The starting design was a nanobody directed at HsaB, the reductase subunit of a flavin-dependent monooxygenase from Actinomycetota. All structures and binding effects described here came from computer prediction, and none from an experiment.

Target sequence: MTTTDMVDIDPGRFRQVLAHLPTGVTVISAHGADAPIGMAANSVTSVSLDPPLILVCPAKSSSTWPKIRAAGAFCVNVMAGHHEQVTRQFAAKEADRFKGIDHTHRPTGPALCDAVAWIECTLEDEHDAGDHTIVVARVVAIEAVPDAEPLVFFRGSYGSFRAPDPS

Starting nanobody: QVQLVESGGGLVQAGGSLRLSCAASGSISIILLMGWYRQAPGKQRELVATITDGGFINYADSVKGRFTISRDNAKNTVYLQMNSLKPEDTAVYYCRHLIRLSDGIEWYWGQGTQVTVSS

Structure prediction before any mutation:
């Protein structure tokens, strides 16, 4: 069976339209064999309360995700409003992504300082999904900073969240 | 506190089999991830296999189809069945677990068990 009967969706248009779905911004960190590992991600979603599960969708082309997978555990750092440049550093092809980045030790990976929240995980499952993988992760520890302001990604730009004024 | 003790290592001819065991003891709430790692002389420790509390299994490519990991939660014990052994499987094998205690989570290592595969 061929897919020639389906409507073609231009990849550029796909990305442009999907950018209208605002996301949080995260950095996934782990302990590597020689050095800490990290990658930016904005596709983190709650999946289940019992057991506590989230998902993330790394590209199959990622050179970083295989290293995180091999670590066996990782920390999801929910990025704060002032973390735009930190996030760009983890998204770039930089040789030392942690250069100048304050972090503390957690068993699952480096915890970036001043994050909004930390979600510590082990792998639960992986599913092929075209040019990406759907990774289901078991949440083993969580912590949030109640007053921290999040970094938001919308229409290709970083921004902030503002709640409506209470009435 | 927590101790991890490996057993089952030894000398075996290429093509042979061994079964490793690792028993965990101490004040353990739950073992979130059980794993086997190995270190050959002059090399870094490398992942061999892991199994999570939920049963998700991960193998290194070099051992897929030859090694089988399993766990017995009632005994807090992990096993590694190693079949079709090759000289390049020669290493010290360590168990490494991510364990929840009353005050948090932490990684623990065993002391290791030697596996030697002769050609």
């Amino acid at each position: 069976m061929t897919t020639t009967d389906m409507v073609d969706i231009d990849p550029g248009r796909f990305r442009q339209v999907l950018a209208h779905l605002p996301t949080g911004v995260t950095v996934i960190s782990a302990h590597g064999a020689d050095a800490p590992i990290g990658m930016a991600a904005n596709s983190v979603t709650s999946v289940s309360l019992d057991p506590p599960l989230i998902l993330v969708c790394p590209a199959k082309s990622s050179s970083t995700w295989p290293k995180i997978r091999a670590a066996g555990a990782f920390c999801v750092n929910v990025m704060a409003g002032h973390h735009e440049q930190v996030t760009r550093q983890f998204a770039a092809k930089e040789a030392d992504r942690f250069k100048g980045i304050d972090h503390t030790h957690r068993p699952t990976g480096p915890a970036l300082c001043d994050a909004v929240a930390w979600i510590e995980c082990t792998l639960e499952d992986e599913h092929d999904a075209g040019d990406h993988t759907i990774v289901v992760a078991r949440v083993v520890a969580i912590e949030a900073v109640p007053d921290a302001e999040p970094l938001v990604f919308f229409r290709g730009s970083y921004g902030s969240f503002r709640a409506p004024d209470p009435s | 506190q927590v101790q991890l003790v490996e057993s089952g290592g030894g000398l075996v001819q290429a093509g042979g089999s061994l079964r490793l065991s690792c028993a965990a003891s101490g004040s353990i709430s739950i073992i979130l991830l059980m794993g086997w790692y190995r270190q050959a002389p002059g090399k870094q420790r490398e992942l061999v296999a892991t199994i999570t509390d939920g049963g998700f299994i991960n193998y290194a490519d070099s051992v897929k189809g030859r090694f089988t990991i399993s766990r017995d939660n009632a005994k807090n014990t992990v096993y590694l069945q190693m079949n079709s052994l090759k000289p390049e499987d020669t290493a010290v094998y360590y168990c490494r677990h991510l364990i929840r205690l009353s005050d948090g989570i932490e990684w623990y290592w065993g002391q290791g068990t030697q596996v030697t595969v002769s050609s």

Residues are numbered sequentially along each chain, without an antibody numbering scheme. In CDR1, the nanobody's L32 and L33 rested on target V140 and G72. In CDR2, D53 formed a salt bridge with target R138, F56 lay along the target strand from L123 to E126, and N58 hydrogen-bonded to target R69. In CDR3, R100 bonded to the backbone of target V140, while I105 and W107 met target P107, with W107 also bonding to its backbone. Framework Q44 made a hydrogen bond to target D34.

Each step made one change in the nanobody and was judged against the incumbent, the best design up to that point.

The first step was L98S in CDR3, where the leucine had only grazed target A73, P107 and T122. Predicted binding was much weaker, and the variant had no reliable docked position. Such light contacts hardly explain the loss, although the leucine may have supported the loop in a way that a small polar serine could not.

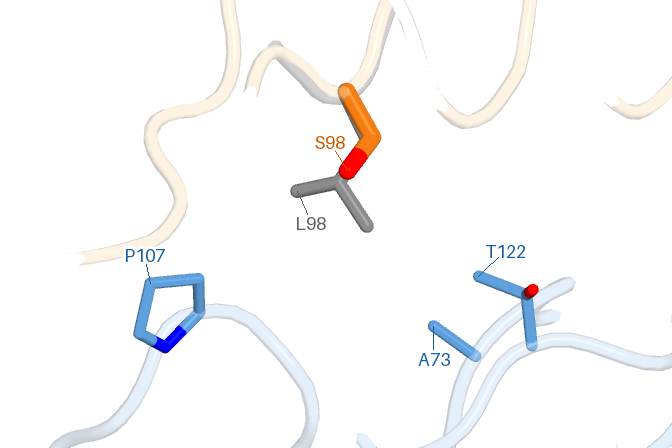
L98S overlaid on the earlier design's pose near target A73, P107 and T122, with the old side chain gray, the new one orange and target residues blue. The close-ups each come from a single predicted structure, whose polar contacts are dashed; the text goes by what most predictions agree on, which may be fewer bonds.

Next came N58H, replacing the CDR2 asparagine that hydrogen-bonded to target R69. This variant was predicted to bind better and became the incumbent. The histidine rested against A70, on the same target helix, and its flat ring probably covered that small nonpolar patch more effectively than the amide had.

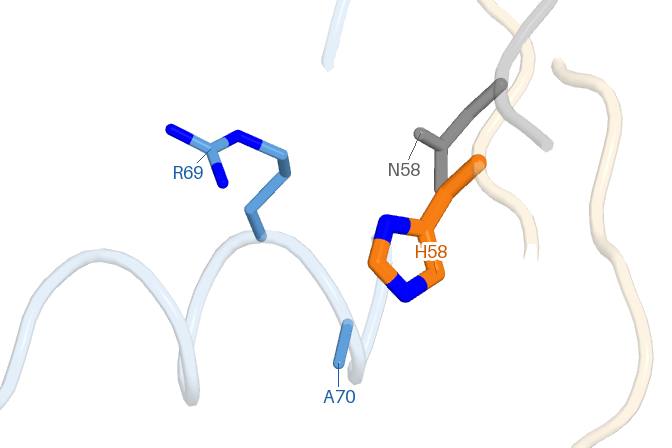
N58H beside target R69 and A70.

I30V shortened a CDR1 residue that had no consistent contact with the target. Predicted binding was essentially unchanged, so I30 stayed. The valine made no lasting contact either, as might be expected for a conservative change away from the interface.

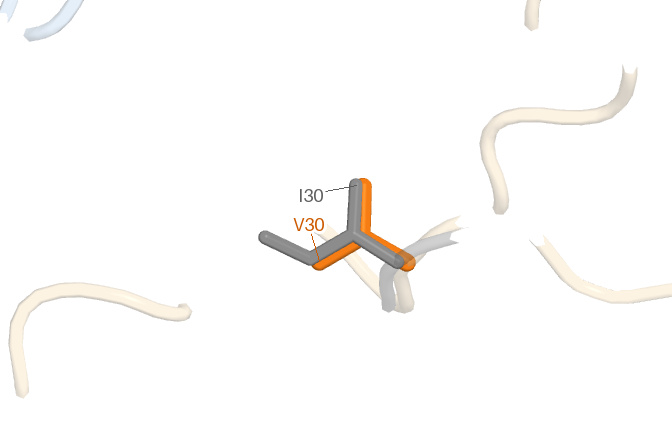
I30V, with no target residue near enough to be drawn.

With I105K, a lysine replaced the CDR3 isoleucine that lay against target P107. The variant was predicted to bind far worse, and no dependable pose emerged. Proline offers a nonpolar ring, and a flexible, charged side chain was probably a poor partner for it.

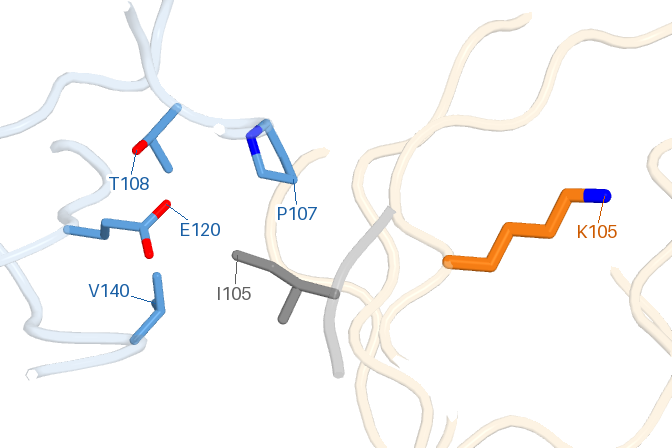
I105K overlaid on the earlier design's pose, with target P107, T108, E120 and V140.

I105V took one carbon from the same isoleucine on target P107. Predicted binding was weaker, and I105 was retained. The valine still touched the proline, and the nanobody's H58 picked up a hydrogen bond to target R69. Nonpolar character alone was apparently insufficient, perhaps because the shorter side chain filled the space less well.

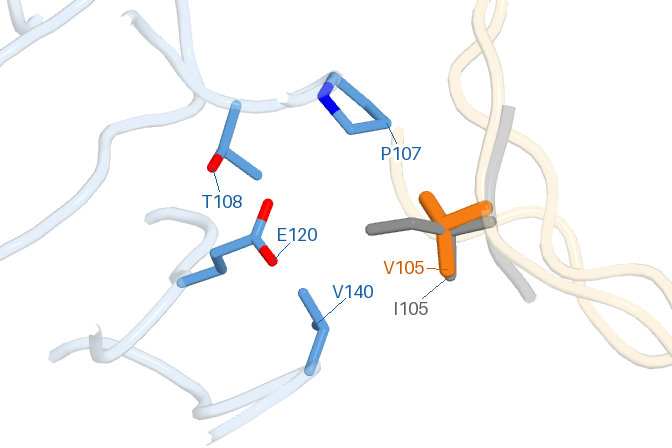
I105V among target P107, T108, E120 and V140.

The next step, W107Q, exchanged the CDR3 tryptophan that both covered target P107 and bonded to its backbone. This design was predicted to bind worse. The glutamine only brushed the proline. Elsewhere in the nanobody, R96 took up a bond to the P107 backbone, L98 settled against that residue and Q44 leaned on target D34. These gains apparently could not replace a broad indole ring that supplied both surface and a hydrogen bond donor.

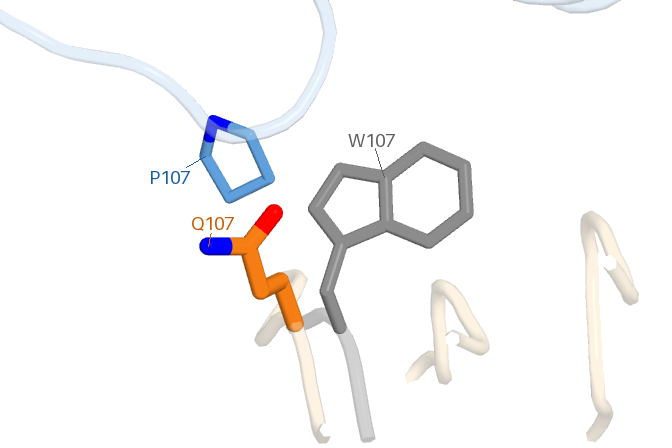
The nanobody's W107Q beside target P107.

E106V removed the charge from a CDR3 residue that made glancing contact with target P107. Predicted binding held about level, and the incumbent stood. The valine had no persistent contact, suggesting that this position contributed little despite lying between two residues that met the proline.

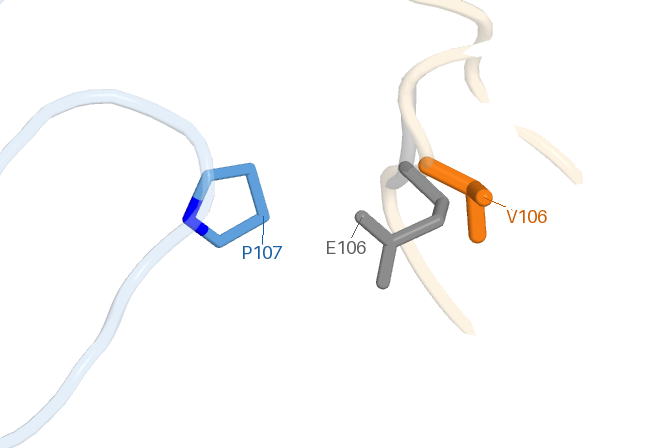
E106V near target P107.

In CDR1, L32F put an aromatic ring in place of the leucine resting on target V140. It made no appreciable difference to predicted binding and was not adopted. The phenylalanine kept that contact, while the nanobody's D53 now sat near the similarly charged target E124. Either hydrophobic side chain seemed adequate to cover the valine.

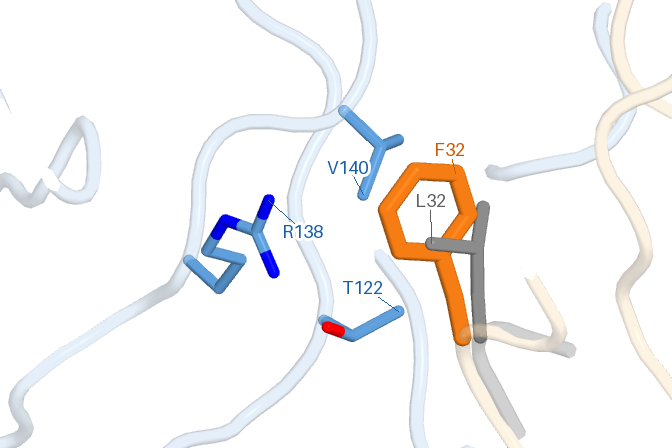
L32F with target T122, R138 and V140.

I105L replaced the isoleucine on target P107 with its isomer. The variant was predicted to bind about as well as the incumbent, which kept its place. Leucine preserved the proline contact. Together with the lysine and valine results, this suggested that nonpolar bulk mattered here more than the exact branching.

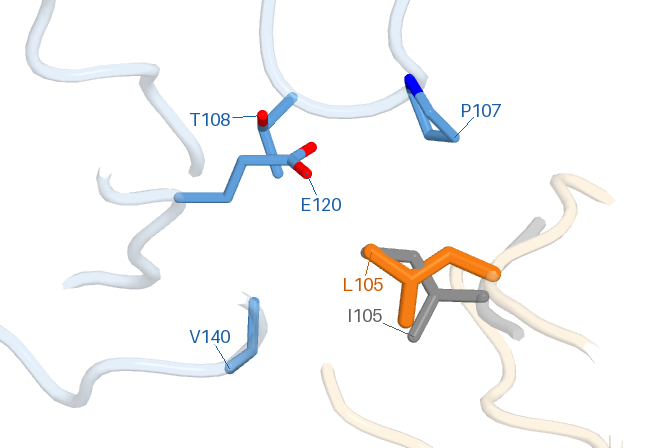
I105L among target P107, T108, E120 and V140.

F56K changed the CDR2 phenylalanine, which in the incumbent spanned target R69, L123, E124, D125 and E126. Predicted binding was far weaker. The lysine lay against only E124 and D125, forming a salt bridge with the latter. The nanobody's Q44 gained a hydrogen bond to target D34, but H58 left target A70, and T52 lost the hydrogen bond it had been making to the backbone of target L123. An acidic strand might seem to invite a positive charge, yet the ring's broad coverage was apparently worth more.

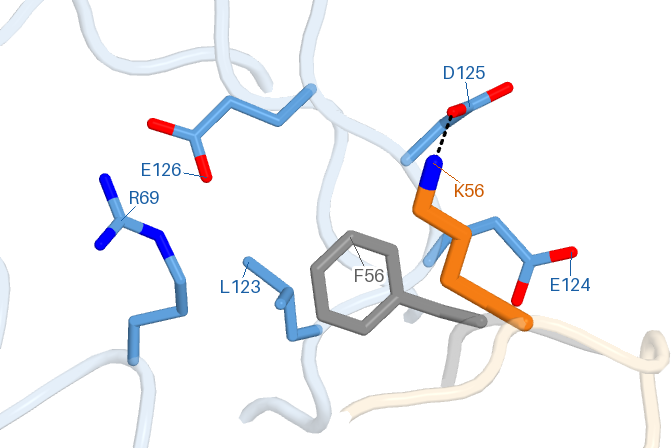
F56K with target R69, L123, E124, D125 and E126.

L33P introduced proline where the CDR1 leucine had lain against target G72. The result was much weaker predicted binding. The proline touched target T122 instead, the nanobody's T52 lost its bond to target L123, and F56 came away from target E126. A glycine leaves room for a neighboring side chain to approach closely, and proline probably could not reproduce the leucine's fit there, with consequences that reached CDR2.

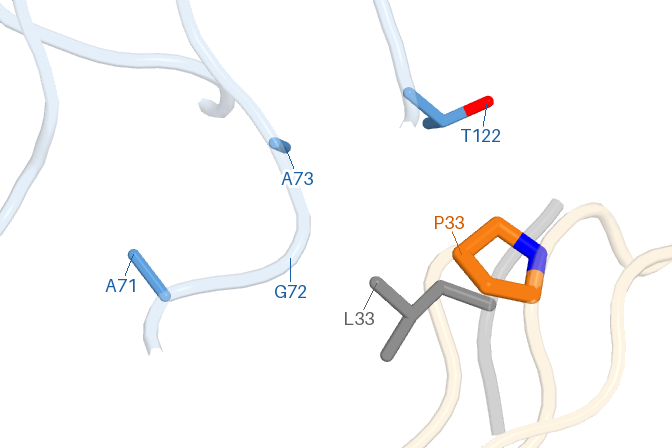
L33P near target A71, G72, A73 and T122.

F56A cut back the ring that covered target R69 and L123 through E126 to a methyl group. This variant was predicted to bind much worse. Alanine reached only E124. Since no charge had been added, the result pointed to the ring itself as a major contributor.

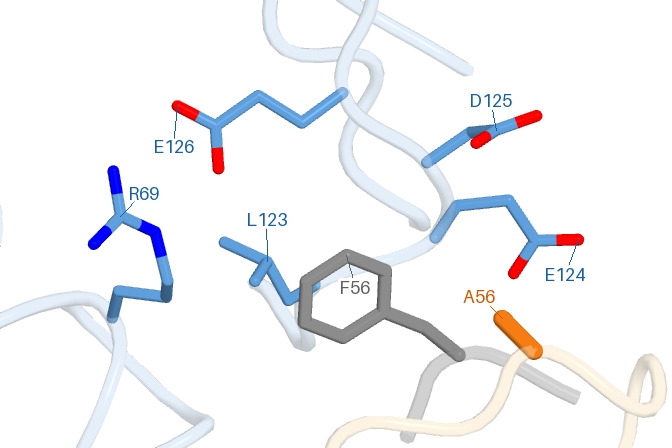
F56A with target R69, L123, E124, D125 and E126.

E106I placed isoleucine at the CDR3 glutamate that skimmed target P107. Predicted binding scarcely moved, and E106 remained. Like valine, isoleucine found no regular partner on the target, although the nanobody's H58 gained a hydrogen bond to target R69. Extra hydrophobic surface presumably offered little where it had nothing to cover.

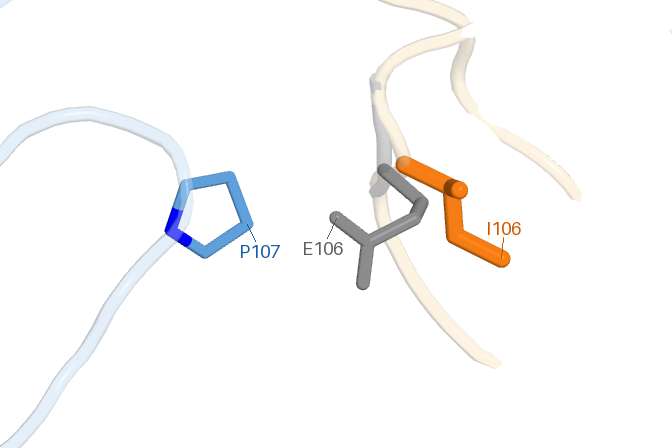
E106I near target P107.

D53Y exchanged the CDR2 aspartate, the salt bridge partner of target R138, for tyrosine. Predicted binding was stronger, and this design, carrying H58 and Y53, became the incumbent. The tyrosine made only slight contact with R138, so the contacts do not readily explain the gain. One possibility is that removing a negative charge near the acidic target strand outweighed the loss of an exposed salt bridge.

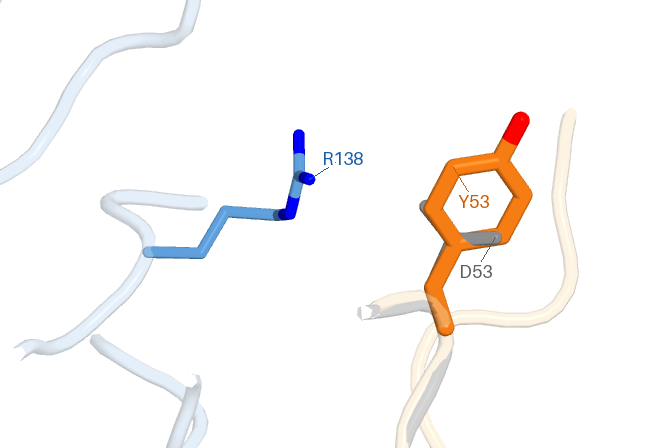
D53Y beside target R138.

F56R substituted arginine for the phenylalanine lying across target R69 and L123 through E126. Against the new incumbent, predicted binding was much weaker. The arginine retained contact with that whole stretch of strand and formed a salt bridge with E126, but it brought a positive charge close to R69, and the nanobody's T52 lost its bond to target L123. Reach alone was therefore not enough. All three replacements were consistent with a need for a large, flat, uncharged group.

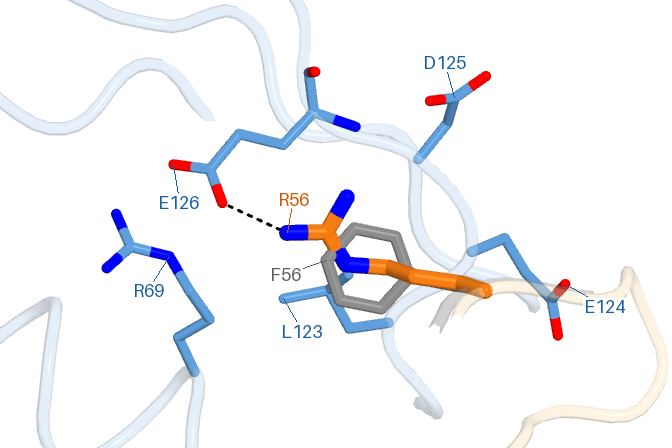
F56R with target R69, L123, E124, D125 and E126.

G54K added a long basic side chain at a CDR2 glycine that lightly touched target E124. The variant was predicted to bind worse and was set aside. The lysine lay against E124 but also approached the positive target R138, while the nanobody's H58 gained a hydrogen bond to target R69. Repulsion may have contributed, as may the loss of glycine's backbone freedom.

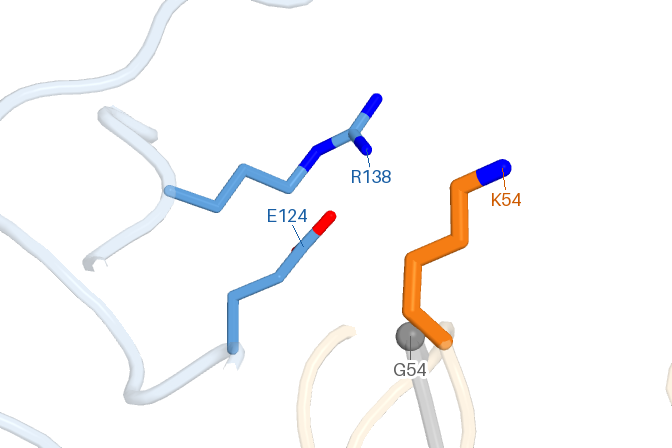
G54K with target E124 and R138.

G54D put the opposite charge at that glycine beside target E124. Here predicted binding was weaker by a large margin. The aspartate formed a salt bridge with target R138 but pressed against the negative E124. With oppositely charged target residues so close, either charge met an unfavorable neighbor, and the loop may also have needed glycine's small size or flexibility.

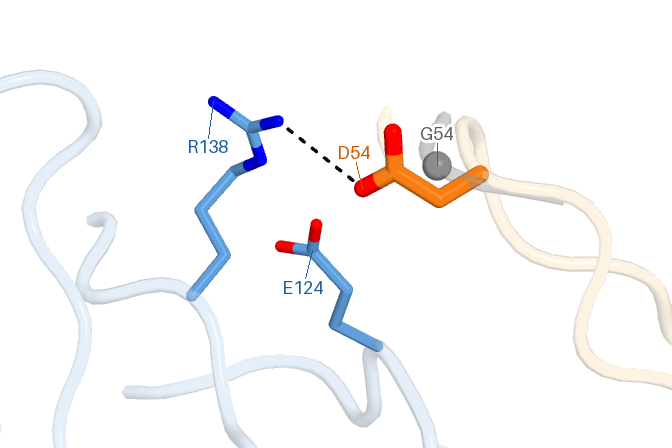
G54D with target E124 and R138.

L33Y enlarged the CDR1 leucine resting on target G72. It was predicted to bind far worse, leaving the incumbent in place. The tyrosine still met G72, but CDR2 was rearranged. The nanobody's T52 moved its backbone-directed bond from target L123 to E124 and leaned on that residue, and Y53 settled against target R138. Meanwhile, F56 lost target R69 and H58 lost target A70. As with proline, a side chain of different shape seemed to disturb the fit of the adjacent loop.

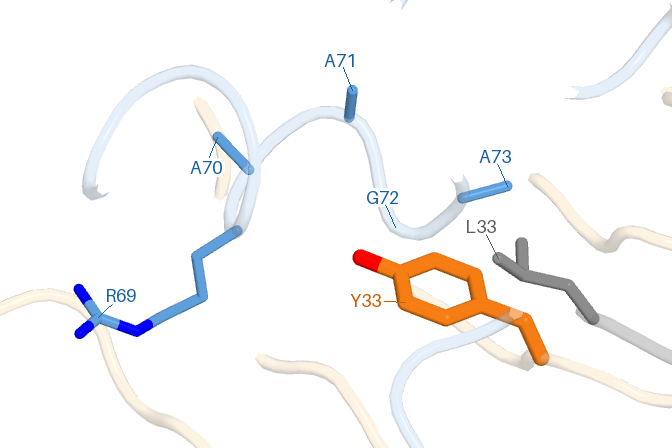
L33Y near target R69, A70, A71, G72 and A73.

The best design overall carried N58H and D53Y. It was predicted to bind much better than the starting nanobody, and its interface was modelled with confidence.

Final nanobody: QVQLVESGGGLVQAGGSLRLSCAASGSISIILLMGWYRQAPGKQRELVATITYGGFIHYADSVKGRFTISRDNAKNTVYLQMNSLKPEDTAVYYCRHLIRLSDGIEWYWGQGTQVTVSS

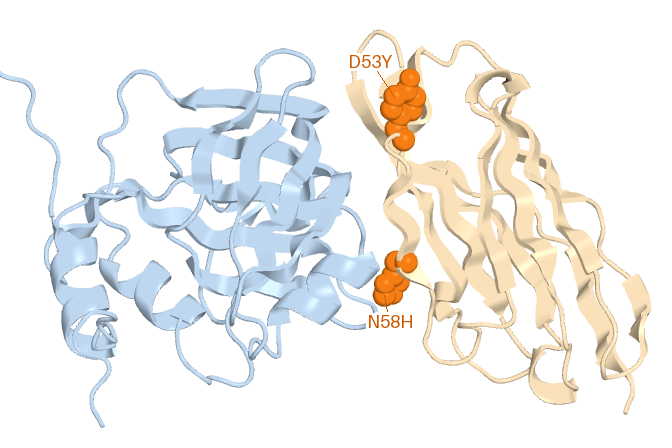
The final complex, with the target pale blue, the nanobody pale orange and the side chains that differ from the start shown as orange spheres.

Taken together, the predictions favored a binder that covered this target with well-fitted, mostly uncharged side chains. In CDR2, they favored phenylalanine at 56 across target R69 and L123 through E126, histidine at 58 on target A70, tyrosine over aspartate at 53 and glycine at 54. In CDR1, they favored leucine at 33 against target G72, with leucine or phenylalanine at 32 on target V140. In CDR3, target P107 was best served by tryptophan at nanobody position 107 and isoleucine or leucine at 105, with leucine kept at 98. The final model also had the nanobody's L47 on target A70 and hydrogen bonds from its T52 and R100 to the backbones of target L123 and V140, though these three nanobody positions were never varied. Positions 30 and 106 were indifferent to the changes tried.

The predictions disfavored shrinking the side chains at nanobody positions 56, 98, 105 and 107, putting proline or tyrosine at 33, and introducing charge at 54, 56 or 105. Although the target displayed several charged residues, every change that created a salt bridge to one of them gave much weaker predicted binding, so the models favored close nonpolar fit over added charge pairs.